User: The target is an anti-sigma factor antagonist from Alphaproteobacteria, and the sequence may be only one domain of it.
Target sequence: MGIQAVQHAVSERQGVTIVALQGDIDLECSIEARRLLLGAVEGSDRIVVDLSGVTLLDSSGVASLLEAFQAARRDGKPFVLAAVGDQAYRVLRLARLDSVFDMAGTVEAGIRQARQA
The binder is an antibody Fv with a heavy chain (HC) and a light chain (LC), each numbered sequentially from its own first residue.
Starting sequences: VH: QVQLQQSGGGSVKPGGSLKLSCSASGFDVSENSMSWVRQTPEKRLEWVASMNVYGHIDYPDTVKGRFTISRDTVKNIVYLQMSSLRSEDTAMYYCVRSGGGLHYWGQGTTVTVSS VL: DVLLTQTPLSLPVSLGEQASISCRSSQSLVLGGVVNPLEWYLQKPGQSPKLLIYKNTINLSGVPDRFSGSGSGTDFTLKISRVEAEDLGIYYCFQGFTPPKTFGGGTKLEIK

Structure prediction before any mutation:
């Protein structure tokens, strides 16, 4: 089957669920990334997505992040993108989503932000 | 406890310059979106500068090229450098921590631009 | 630019009355098929503005439940079910998602 698994880790710190993604988040991984992120939003009160390990984010990866963000927003759950790399940030900025997402420079800052919200 | 303490306001003639300061405590300015918002004598609120956690800076056209937001992350201070001031820049200037679900305004500092 | 138009400009009320303040956006505040919520602020006399409602409908901690936000797309409303003296001041709506970030013109809530 053509669905590509996404490299990830899920952990919890201080009541915040951290979803760490690794590698390229593109069309091949987007279905699994979407399911992972939506599952984390459903099962958690506060979410930080650690993007420090993401090397490529394309439009399908952006769509997965946006859908999870919208799900979190509907339920009043903090959803913070943390440690966004240069390529991923540039993609988000070109799509004007850097003003839409709650963003933090580090995972630690993201956790503080998510706990305060 | 989050606090924003502002200073640097005053009176200046048209064409003059002022630098506003906003000293933050209880959080790091490098980890938060910071903005400057002014309130005119007519009580209108206007956004005039923002800097996000990645250092992206944005201004409205009304002040672009004349105002500069900056920060000192060691001293935990946000600045607004204002130059080529005009009478319509007369306002109460607020430093604001914006973004996420947290939102704090400083006490404001008055800038008066008059002949 | 997103223009936020508030009505009325002045809203005289008696204590205990309901108050309703409108904010209309010149552009839809919809993101990905979901309404982009806006914020509501209250500025009491002599004070800095204070955030009341985040994401259109969420009261900040400490904000009484007599305040409620609603609306979608281009039309948003702030309601105060029973006005108290501490509610008097100027109310502003705000959008910070689409640069330039913009405020509504304000609605002064005052005693008849």
């Amino acid at each position: 089957m053509g669905i590509q698994a996404v490299q990830h880790a899920v952990s919890e710190r201080q009541g915040v669920t951290i979803v760490a993604l690794q590698g390229d988040i593109d069309l091949e991984c987007s279905i699994e990334a979407r399911r992972l992120l939506l599952g984390a939003v459903e099962g958690s009160d506060r979410i930080v997505v650690d993007l420090s390990g993401v090397t490529l984010l394309d439009s399908s990866g952006v769509a997965s992040l946006l859908e999870a963000f919208q799900a979190a927003r509907r339920d009043g759950k903090p959803f913070v993108l943390a440690a966004v790399g240069d390529q991923a940030y540039r993609v988000l900025r070109l799509a004007r989503l850097d003003s839409v997402f709650d963003m933090a420079g580090t995972v630690e800052a993201g956790i503080r932000q998510a706990r305060q919200a | 406890q989050v606090q924003l303490q502002q200073s640097g306001g005053g009176s200046v003639k048209p064409g003059g310059s002022l630098k506003l300061s906003c000293s933050a405590s209880g959080f790091d300015v490098s980890e938060n979106s910071m903005s400057w918002v002014r309130q005119t004598p007519e009580k209108r609120l206007e956004w005039v500068a923002s800097m996000n956690v990645y250092g992206h800076i944005d201004y409205p056209d009304t002040v672009k090229g004349r105002f500069t937001i900056s920060r000192d992350t060691v001293k935990n201070i946000v600045y607004l450098q204002m130059s080529s001031l005009r009478s319509e820049d007369t306002a109460m200037y607020y430093c604001v921590r914006s973004g996420g679900g947290l939102h704090y305004w400083g006490q404001g500092t008055t800038v008066t631009v008059s002949s | 630019d997103v223009l936020l138009t508030q009505t009325p400009l002045s809203l005289p009320v008696s204590l205990g009355e309901q108050a309703s303040i409108s904010c209309r956006s010149s552009q839809s505040l919809v993101l990905g098929g979901v309404v982009n919520p806006l914020e509501w602020y209250l500025q009491k006399p002599g004070q800095s503005p204070k955030l009341l409602i985040y994401k259109n409908t969420i009261n900040l901690s400490g904000v009484p439940d007599r305040f409620s936000g609603s609306g979608s797309g281009t039309d948003f409303t702030l309601k105060i079910s029973r006005v108290e003296a501490e509610d008097l001041g100027i109310y502003y709506c705000f959008q910070g998602f689409t640069p330039p970030k913009t405020f509504g013109g304000g609605t002064k809530l005052e005693i008849k």

Reply: Every structure and every outcome discussed here is computed by a model; none has been measured in an experiment.

User: The first candidate carries three substitutions: HC Y54F in CDR-H2, HC G101D in CDR-H3 and LC P99I in CDR-L3. How does it compare with the starting design?

Reply: Predicted binding is greatly reduced, so the starting design remains the current lead. There, the side chain of HC Tyr54 hydrogen-bonds to the backbone of the target's Val84 and Ala104 and lies against Val84, Tyr89 and Met103. LC Pro99 rests on the target's Arg96, while HC Gly101 has no steady contact. The candidate has no reliable modelled pose, so its new contacts can't be read. One likely factor is that Phe has no hydroxyl and cannot make Tyr54's hydrogen bonds, but the three changes aren't separated.

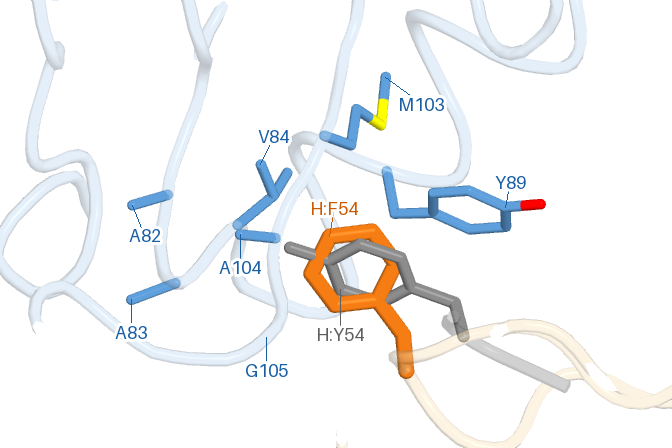
HC Y54F beside the target's Val84, Tyr89, Met103 and Ala104, with the old side chain in gray, the new one in orange and the target's residues in blue. Throughout, dashed lines are the polar contacts of just the one model drawn; the text follows the consensus of the predictions, so the two can differ.

User: Next, HC G100S in CDR-H3 is paired with LC G32Q in CDR-L1. What does the pair do?

Reply: It brings a predicted gain, and both substitutions are carried into the current lead. The contacts explain little of it. HC Gly100 lightly touches the target's Asp102 and Gln113; Ser100 keeps only the light touch on Asp102. LC Gly32 has no steady contact, whereas Gln32 grazes Leu66, Ala95 and Leu97. Perhaps the longer side chain helps by reaching the target at all, but neither change is tested alone.

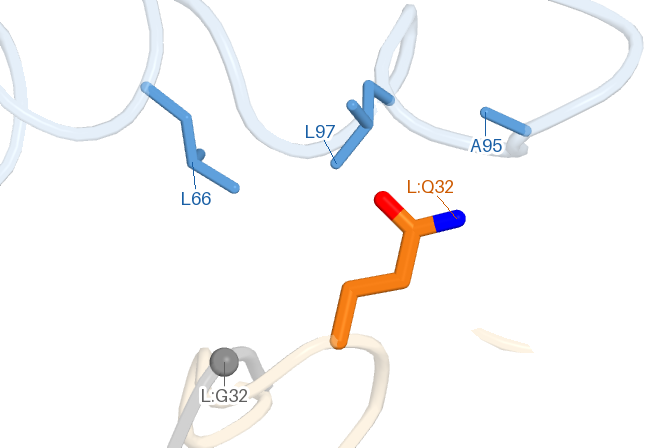
LC G32Q near the target's Leu66, Ala95 and Leu97, with the old binder laid onto the new pose.

User: Now HC E31L in CDR-H1, with LC F97I and LC T98H side by side in CDR-L3. Does this candidate beat the current lead?

Reply: No, predicted affinity is much lower and the lead stands. In the lead, HC Glu31 forms a salt bridge with the target's Arg112 and lies against Ala109. LC Phe97 covers Arg96 and Val100, and LC Thr98 has a slight contact with Arg96. The new pose is too uncertain to show what replaces these. Leu carries no charge, so losing the pairing with Arg112 is a plausible contributor, though not a proven sole cause.

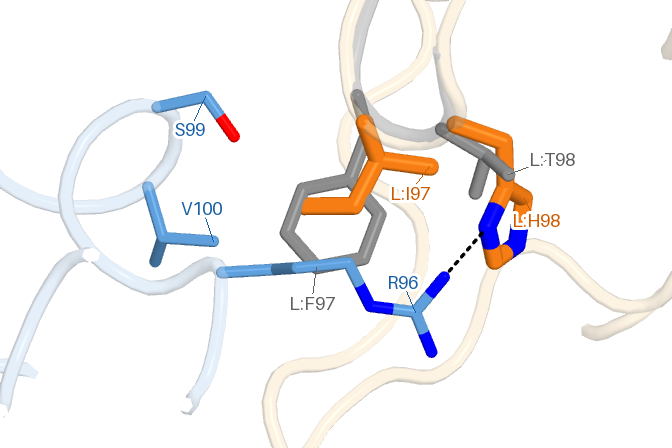
LC F97I and LC T98H near the target's Arg96, Ser99 and Val100.

User: What about HC H56W in CDR-H2, HC S100Y in CDR-H3 and LC G33N in CDR-L1?

Reply: The predicted effect is strongly negative, and the lead is unchanged. HC His56 sits against the target's Tyr89 and Arg93 and hydrogen-bonds to Arg93. HC Ser100 lightly meets Asp102, and the backbone of LC Gly33 hydrogen-bonds to Gln70. The model gives no trustworthy pose for the candidate. All three new side chains are larger than the old ones, so crowding is a reasonable suspicion, but it can't be pinned on one position.

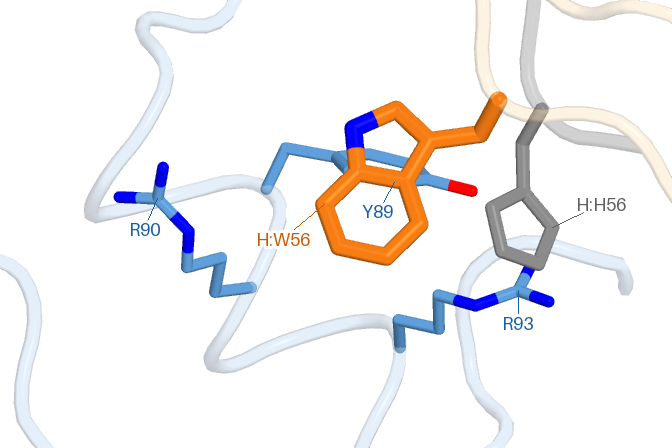
HC H56W beside the target's Tyr89, Arg90 and Arg93.

User: Position 54 comes up again: HC Y54N, together with LC V34L in CDR-L1. What happens?

Reply: A large predicted loss, so nothing is carried forward. This time the contacts are readable. HC Asn54 keeps a side-chain hydrogen bond to the backbone of the target's Val84 and still touches Tyr89, but it loses the bond to Ala104 and the contacts with Met103, Ala104 and Gly105. LC Leu34 keeps Leu66 and Gln70 but drops Val100. Elsewhere, the salt bridge from HC Asp58 to Arg93 disappears. Asn is smaller than Tyr and has no ring, which probably explains the thinner contact at position 54.

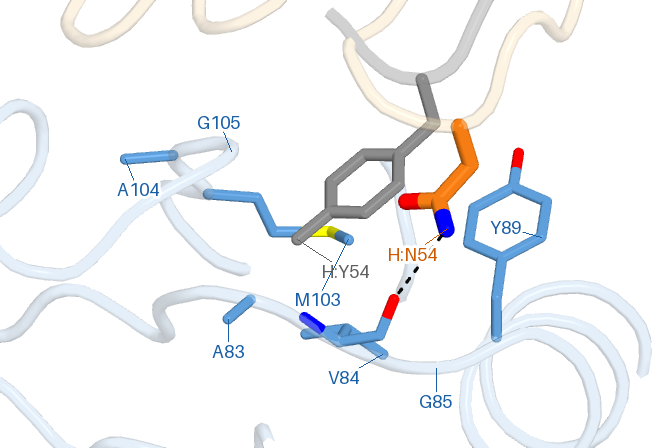
HC Y54N near the target's Val84, Tyr89, Met103, Ala104 and Gly105.

User: The next candidate has HC G99L in CDR-H3 and LC I58D in CDR-L2. Is it an improvement?

Reply: Yes, predicted binding is improved, and both substitutions join the current lead. HC Gly99 has no steady contact, but Leu99 lies against the target's Asp102, Gln113, Gln116 and Ala117. LC position 58 shows no steady contact before or after. The pose also shifts: the backbones of HC Gly26 and HC Glu31 now hydrogen-bond to Gln116 and Gln113, and HC Val53 meets Met103. The extra surface offered by Leu is the likeliest visible reason, with the shift as a complication.

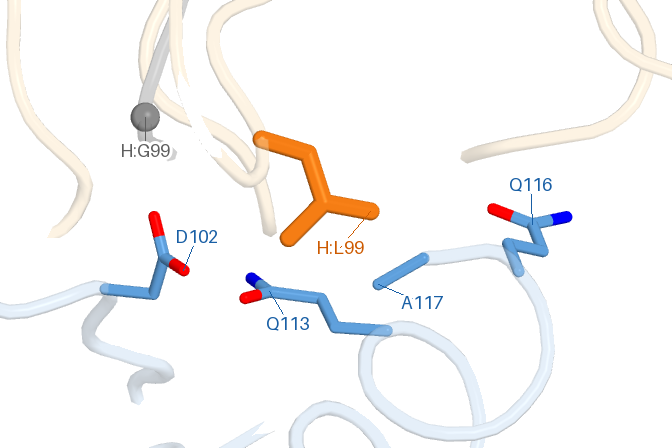
HC G99L by the target's Asp102, Gln113, Gln116 and Ala117, with the old binder laid onto the new pose.

User: With Leu99 and Asp58 in place, how does HC N32S in CDR-H1 with HC Y54T in CDR-H2 do?

Reply: Predicted affinity falls sharply, and the lead is kept. HC Asn32 has only a light contact with the target's Gln113, while HC Tyr54 holds its usual place among Val84, Tyr89, Met103 and Gly105, with side-chain hydrogen bonds to the backbone of Val84 and Ala104. The candidate's pose is unreliable. Thr can hydrogen-bond but is much smaller and has no ring, so it probably can't fill Tyr54's space.

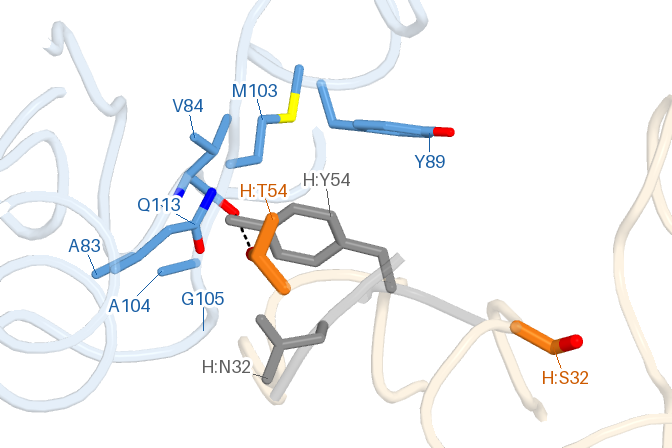
HC Y54T and HC N32S, with the target's Val84, Tyr89, Met103, Ala104 and Gln113.

User: What about HC N52S in CDR-H2, with LC L31V and LC Q32Y in CDR-L1?

Reply: It scores as a large predicted loss, although several contacts look richer. HC Ser52 still hydrogen-bonds to the target's Tyr89. LC Tyr32 keeps Leu66 and adds Leu97, a backbone hydrogen bond to Gln70 and a side-chain one to the backbone of Ala95. LC Val31 swaps a slight touch on Ala95 for one on Val100. Against that, the pose shifts, and the backbone hydrogen bonds from HC Gly26 and HC Glu31 are lost, as is HC Val53's contact with Met103. The contacts don't settle why the balance is so poor. The lead stays.

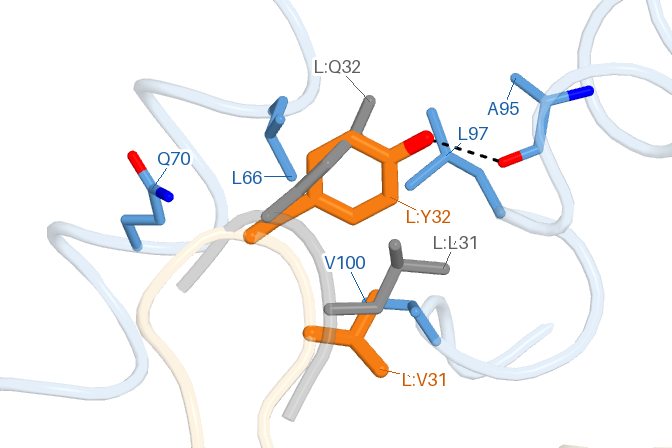
LC Q32Y and LC L31V near the target's Leu66, Gln70, Ala95, Leu97 and Val100, with the old binder laid onto the new pose.

User: Could a larger aromatic work at 54? This candidate has HC Y54W and HC H56V, plus LC Y54H, a framework residue just before CDR-L2.

Reply: Not in this combination: predicted binding is far weaker, and the lead holds. HC Tyr54 loses its place by the target's Val84 and Tyr89, and HC His56 gives up its hydrogen bond and contact with Arg93. LC Tyr54 makes only slight contacts, including Arg73 and Asp102. No dependable pose emerges. Val is nonpolar and can't replace the hydrogen bond of His56, which may add to the trouble at HC 54.

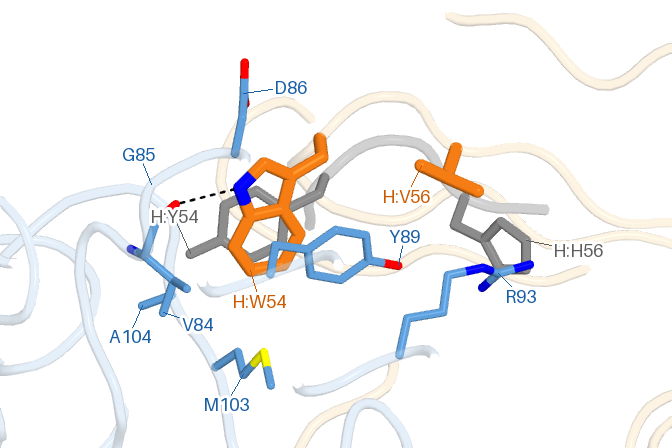
HC Y54W and HC H56V near the target's Val84, Tyr89, Arg93, Met103 and Ala104.

User: Next come three heavy-chain substitutions: N32L in CDR-H1, H56N in CDR-H2 and Y104F in CDR-H3. What is the result?

Reply: The predicted effect is heavily negative, so none is kept. HC Asn56 still lies against the target's Arg93 but without His56's hydrogen bond. HC Tyr104, whose side chain hydrogen-bonds to the backbone of Gln116, becomes a Phe with no steady contact. HC Leu32 trades a faint touch on Gln113 for one on Ala109. The missing hydroxyl plausibly accounts for the lost bond at 104, but the overall drop can't be assigned to one change.

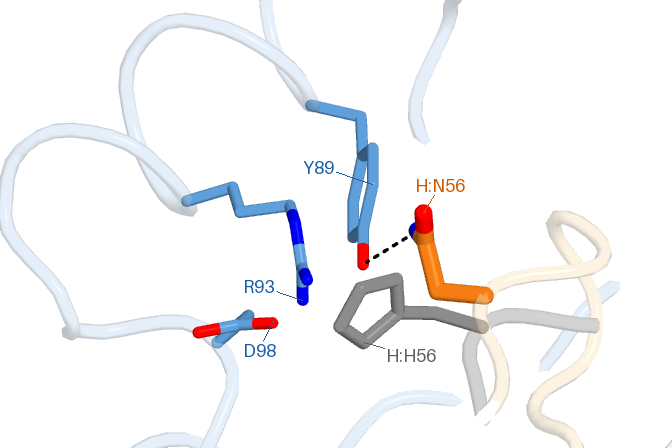
HC H56N near the target's Tyr89, Arg93 and Asp98.

User: HC Y54W returns, now with HC H56E, which puts an acid near the target's Arg93. Does that help?

Reply: No, the candidate shows a large predicted loss and the lead remains. HC Trp54 keeps Val84, Tyr89 and Met103 and the hydrogen bond to the backbone of Val84, but not the one to Ala104 or the contact with Gly105. HC Glu56 bonds to and touches Tyr89 instead of Arg93, so no charge pairing appears. Trp's different size and polarity seem a poor substitute for Tyr, though Glu56 may share the blame.

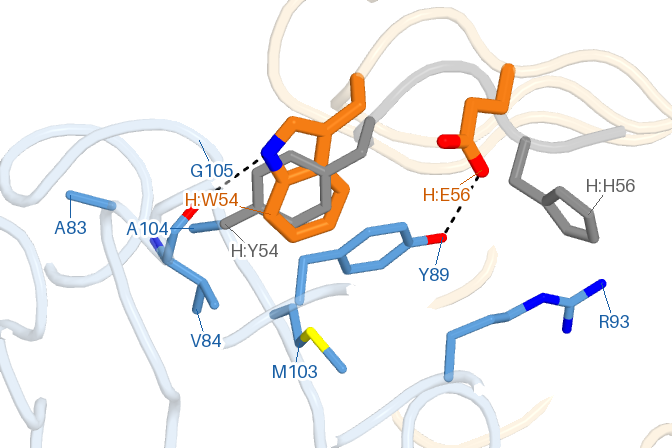
HC Y54W and HC H56E near the target's Val84, Tyr89, Arg93, Met103 and Ala104.

User: What if side chains are cut away instead, with HC H56G in CDR-H2 and LC V34G in CDR-L1?

Reply: Predicted binding is essentially unchanged, and the current lead is retained. HC Gly56 loses the hydrogen bond to the target's Arg93 and leaves only light contacts there, while LC Gly34 touches Gln70 as faintly as Val34 did. The pose shifts: HC Asn52 now bonds to Asp98, and the backbone of HC Ile57 to Arg93, but LC Lys55 and LC Thr57 lose contact with Arg73. These gains may offset the losses, so His56 does not look indispensable.

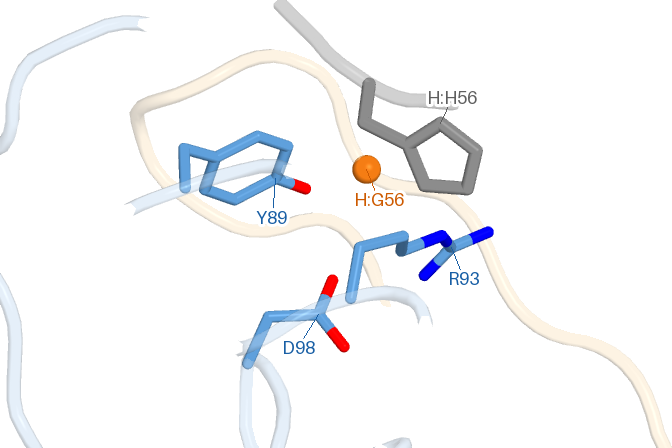
HC H56G near the target's Tyr89, Arg93 and Asp98.

User: Two CDR-H3 substitutions follow: HC S100A and HC Y104R. How do they fare?

Reply: A clear predicted loss, though not among the largest, and the lead is kept. HC Ala100 preserves the backbone hydrogen bond to the target's Asp102, as expected for a bond that doesn't use the side chain. HC Arg104 has no steady contact, so Tyr104's bond to the backbone of Gln116 is gone. LC Thr57 also leaves Arg73. The change at 104 is the more visible one, but the pair is not separated.

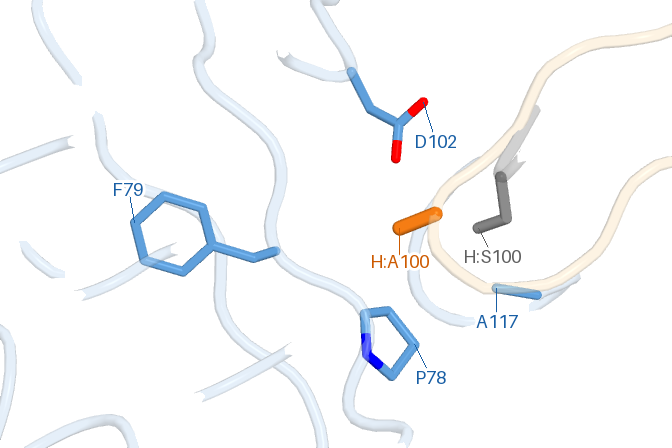
HC S100A near the target's Pro78, Phe79, Asp102 and Ala117.

User: Now HC L99N in CDR-H3 with LC Q32F in CDR-L1. Is the predicted effect positive?

Reply: It is negative, by a clear margin, and the lead stays. HC Leu99 covers the target's Asp102, Gln113, Gln116 and Ala117, but Asn99 only brushes Gln113. LC Phe32 keeps Leu66 and gains Leu97, so the light chain doesn't visibly suffer. Asn is smaller and more polar than Leu, which probably explains the contact lost at 99. Hydrogen bonds from HC Gly26 and HC Tyr104 to Gln116 vanish too.

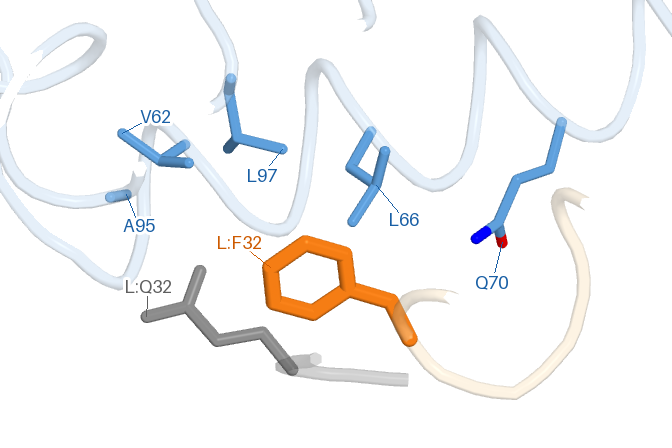
LC Q32F near the target's Val62, Leu66, Gln70, Ala95 and Leu97.

User: HC L99N appears again, this time with HC E31D in CDR-H1. What changes?

Reply: Predicted affinity is much lower, so the lead is untouched. HC Asp31 keeps everything listed for Glu31: the salt bridge with the target's Arg112, the contact with Ala109 and the backbone hydrogen bond to Gln113. HC Asn99 hydrogen-bonds to Gln113 but loses the broad contact Leu99 makes. That points to position 99 as the likelier problem, although a cost from the shorter acid can't be excluded.

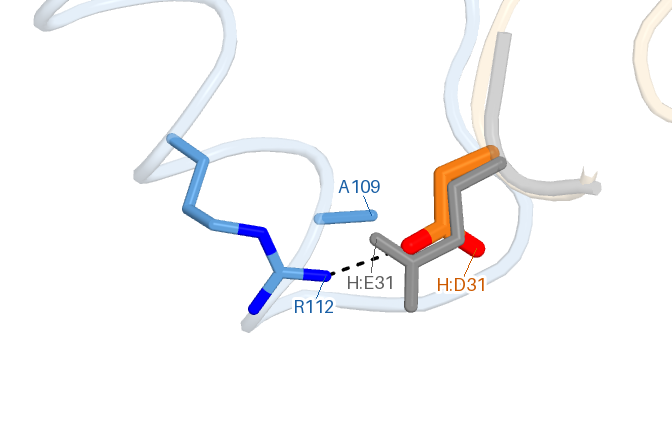
HC E31D beside the target's Ala109 and Arg112.

User: The light chain changes alone in the next candidate: P37L in CDR-L1, with F97Y and T98D in CDR-L3. Better or worse?

Reply: Better: a predicted gain, and all three substitutions enter the current lead. LC Tyr97 keeps the target's Val100, adds contact with Arg96 and makes a side-chain hydrogen bond to the backbone of Ala95. LC Asp98 turns Thr98's slight touch on Arg96 into a salt bridge. LC Leu37 only grazes Val100. Opposite charges at Asp98 and Arg96 offer a simple likely reason, with Tyr97 possibly sharing the credit.

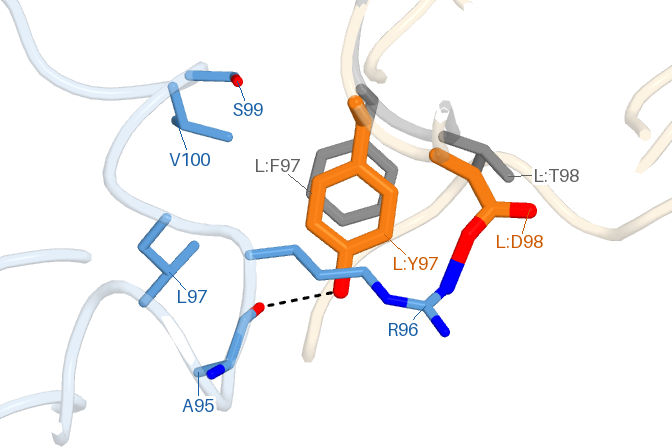
LC F97Y and LC T98D near the target's Ala95, Arg96, Leu97, Ser99 and Val100.

User: On top of that, a candidate takes HC N32F in CDR-H1, HC H56T in CDR-H2 and LC V35I in CDR-L1. How does it compare?

Reply: Predicted binding is improved again, and all three are carried forward. HC Phe32 turns a light touch on the target's Gln113 into firm contact. HC Thr56 still lies against Arg93 but hydrogen-bonds to Tyr89 instead. LC Ile35 keeps Leu66 and Gln70 and adds Phe69. HC Gly26 and HC Tyr104 lose their hydrogen bonds to Gln116, so those bonds aren't essential here. The larger nonpolar side chains at HC 32 and LC 35 may help by covering more surface.

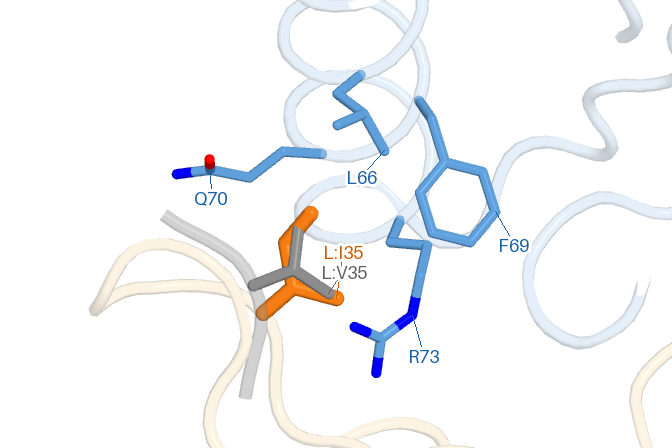
LC V35I near the target's Leu66, Phe69, Gln70 and Arg73.

User: Which design is the overall best?

Reply: This last one, with a large predicted gain over the starting design.
Final sequences: VH: QVQLQQSGGGSVKPGGSLKLSCSASGFDVSEFSMSWVRQTPEKRLEWVASMNVYGTIDYPDTVKGRFTISRDTVKNIVYLQMSSLRSEDTAMYYCVRSLSGLHYWGQGTTVTVSS VL: DVLLTQTPLSLPVSLGEQASISCRSSQSLVLQGVINLLEWYLQKPGQSPKLLIYKNTDNLSGVPDRFSGSGSGTDFTLKISRVEAEDLGIYYCFQGYDPPKTFGGGTKLEIK

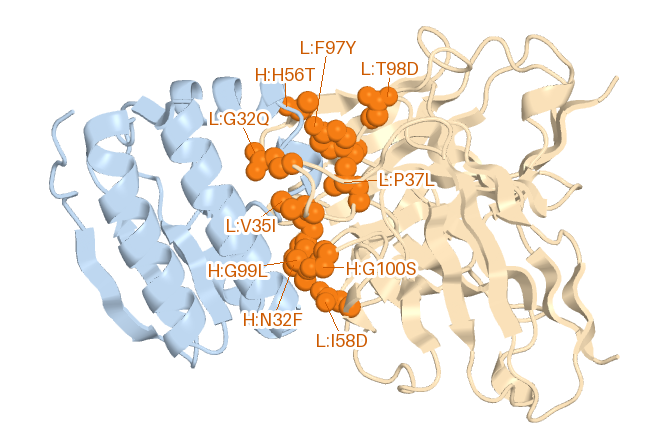
The whole final complex, with the target in pale blue, the binder in pale orange and the side chains that differ from the start as orange spheres.

User: So what does this target want from a binder?

Reply: The predictions favor Tyr at HC 54 above all. It reaches the target's Val84, Tyr89 and the stretch from Met103 to Gly105 with both its ring and its hydrogen bonds. Phe, Asn, Thr and Trp there all come with large predicted losses, though always alongside other substitutions.

Around the target's Ala109, Arg112 and Gln113, they favor an acid at HC 31. Leu there accompanies a large loss, while Asp keeps the contacts in a candidate that also loses Leu99. A nonpolar side chain suits HC 99: Leu arrives with a gain, and Asn appears in two losing pairs. Phe at HC 32 belongs to a winning set, but its own share is unknown.

On the light chain, the basic residues Arg96 and Arg73 suit acids. Asp98 pairs with Arg96, and Asp58 pairs with Arg73 in the final model. Tyr97 adds contact beside them, and Ile35 covers Leu66, Phe69 and Gln70.

HC 56 is more forgiving: Gly is neutral and Thr is part of a gain, while Trp, Val, Asn and Glu sit in losing combinations. The advice is to avoid replacing Tyr54, to keep HC 99 nonpolar, and not to trust added contacts alone, since LC Tyr32 gains several in a candidate with a large predicted loss.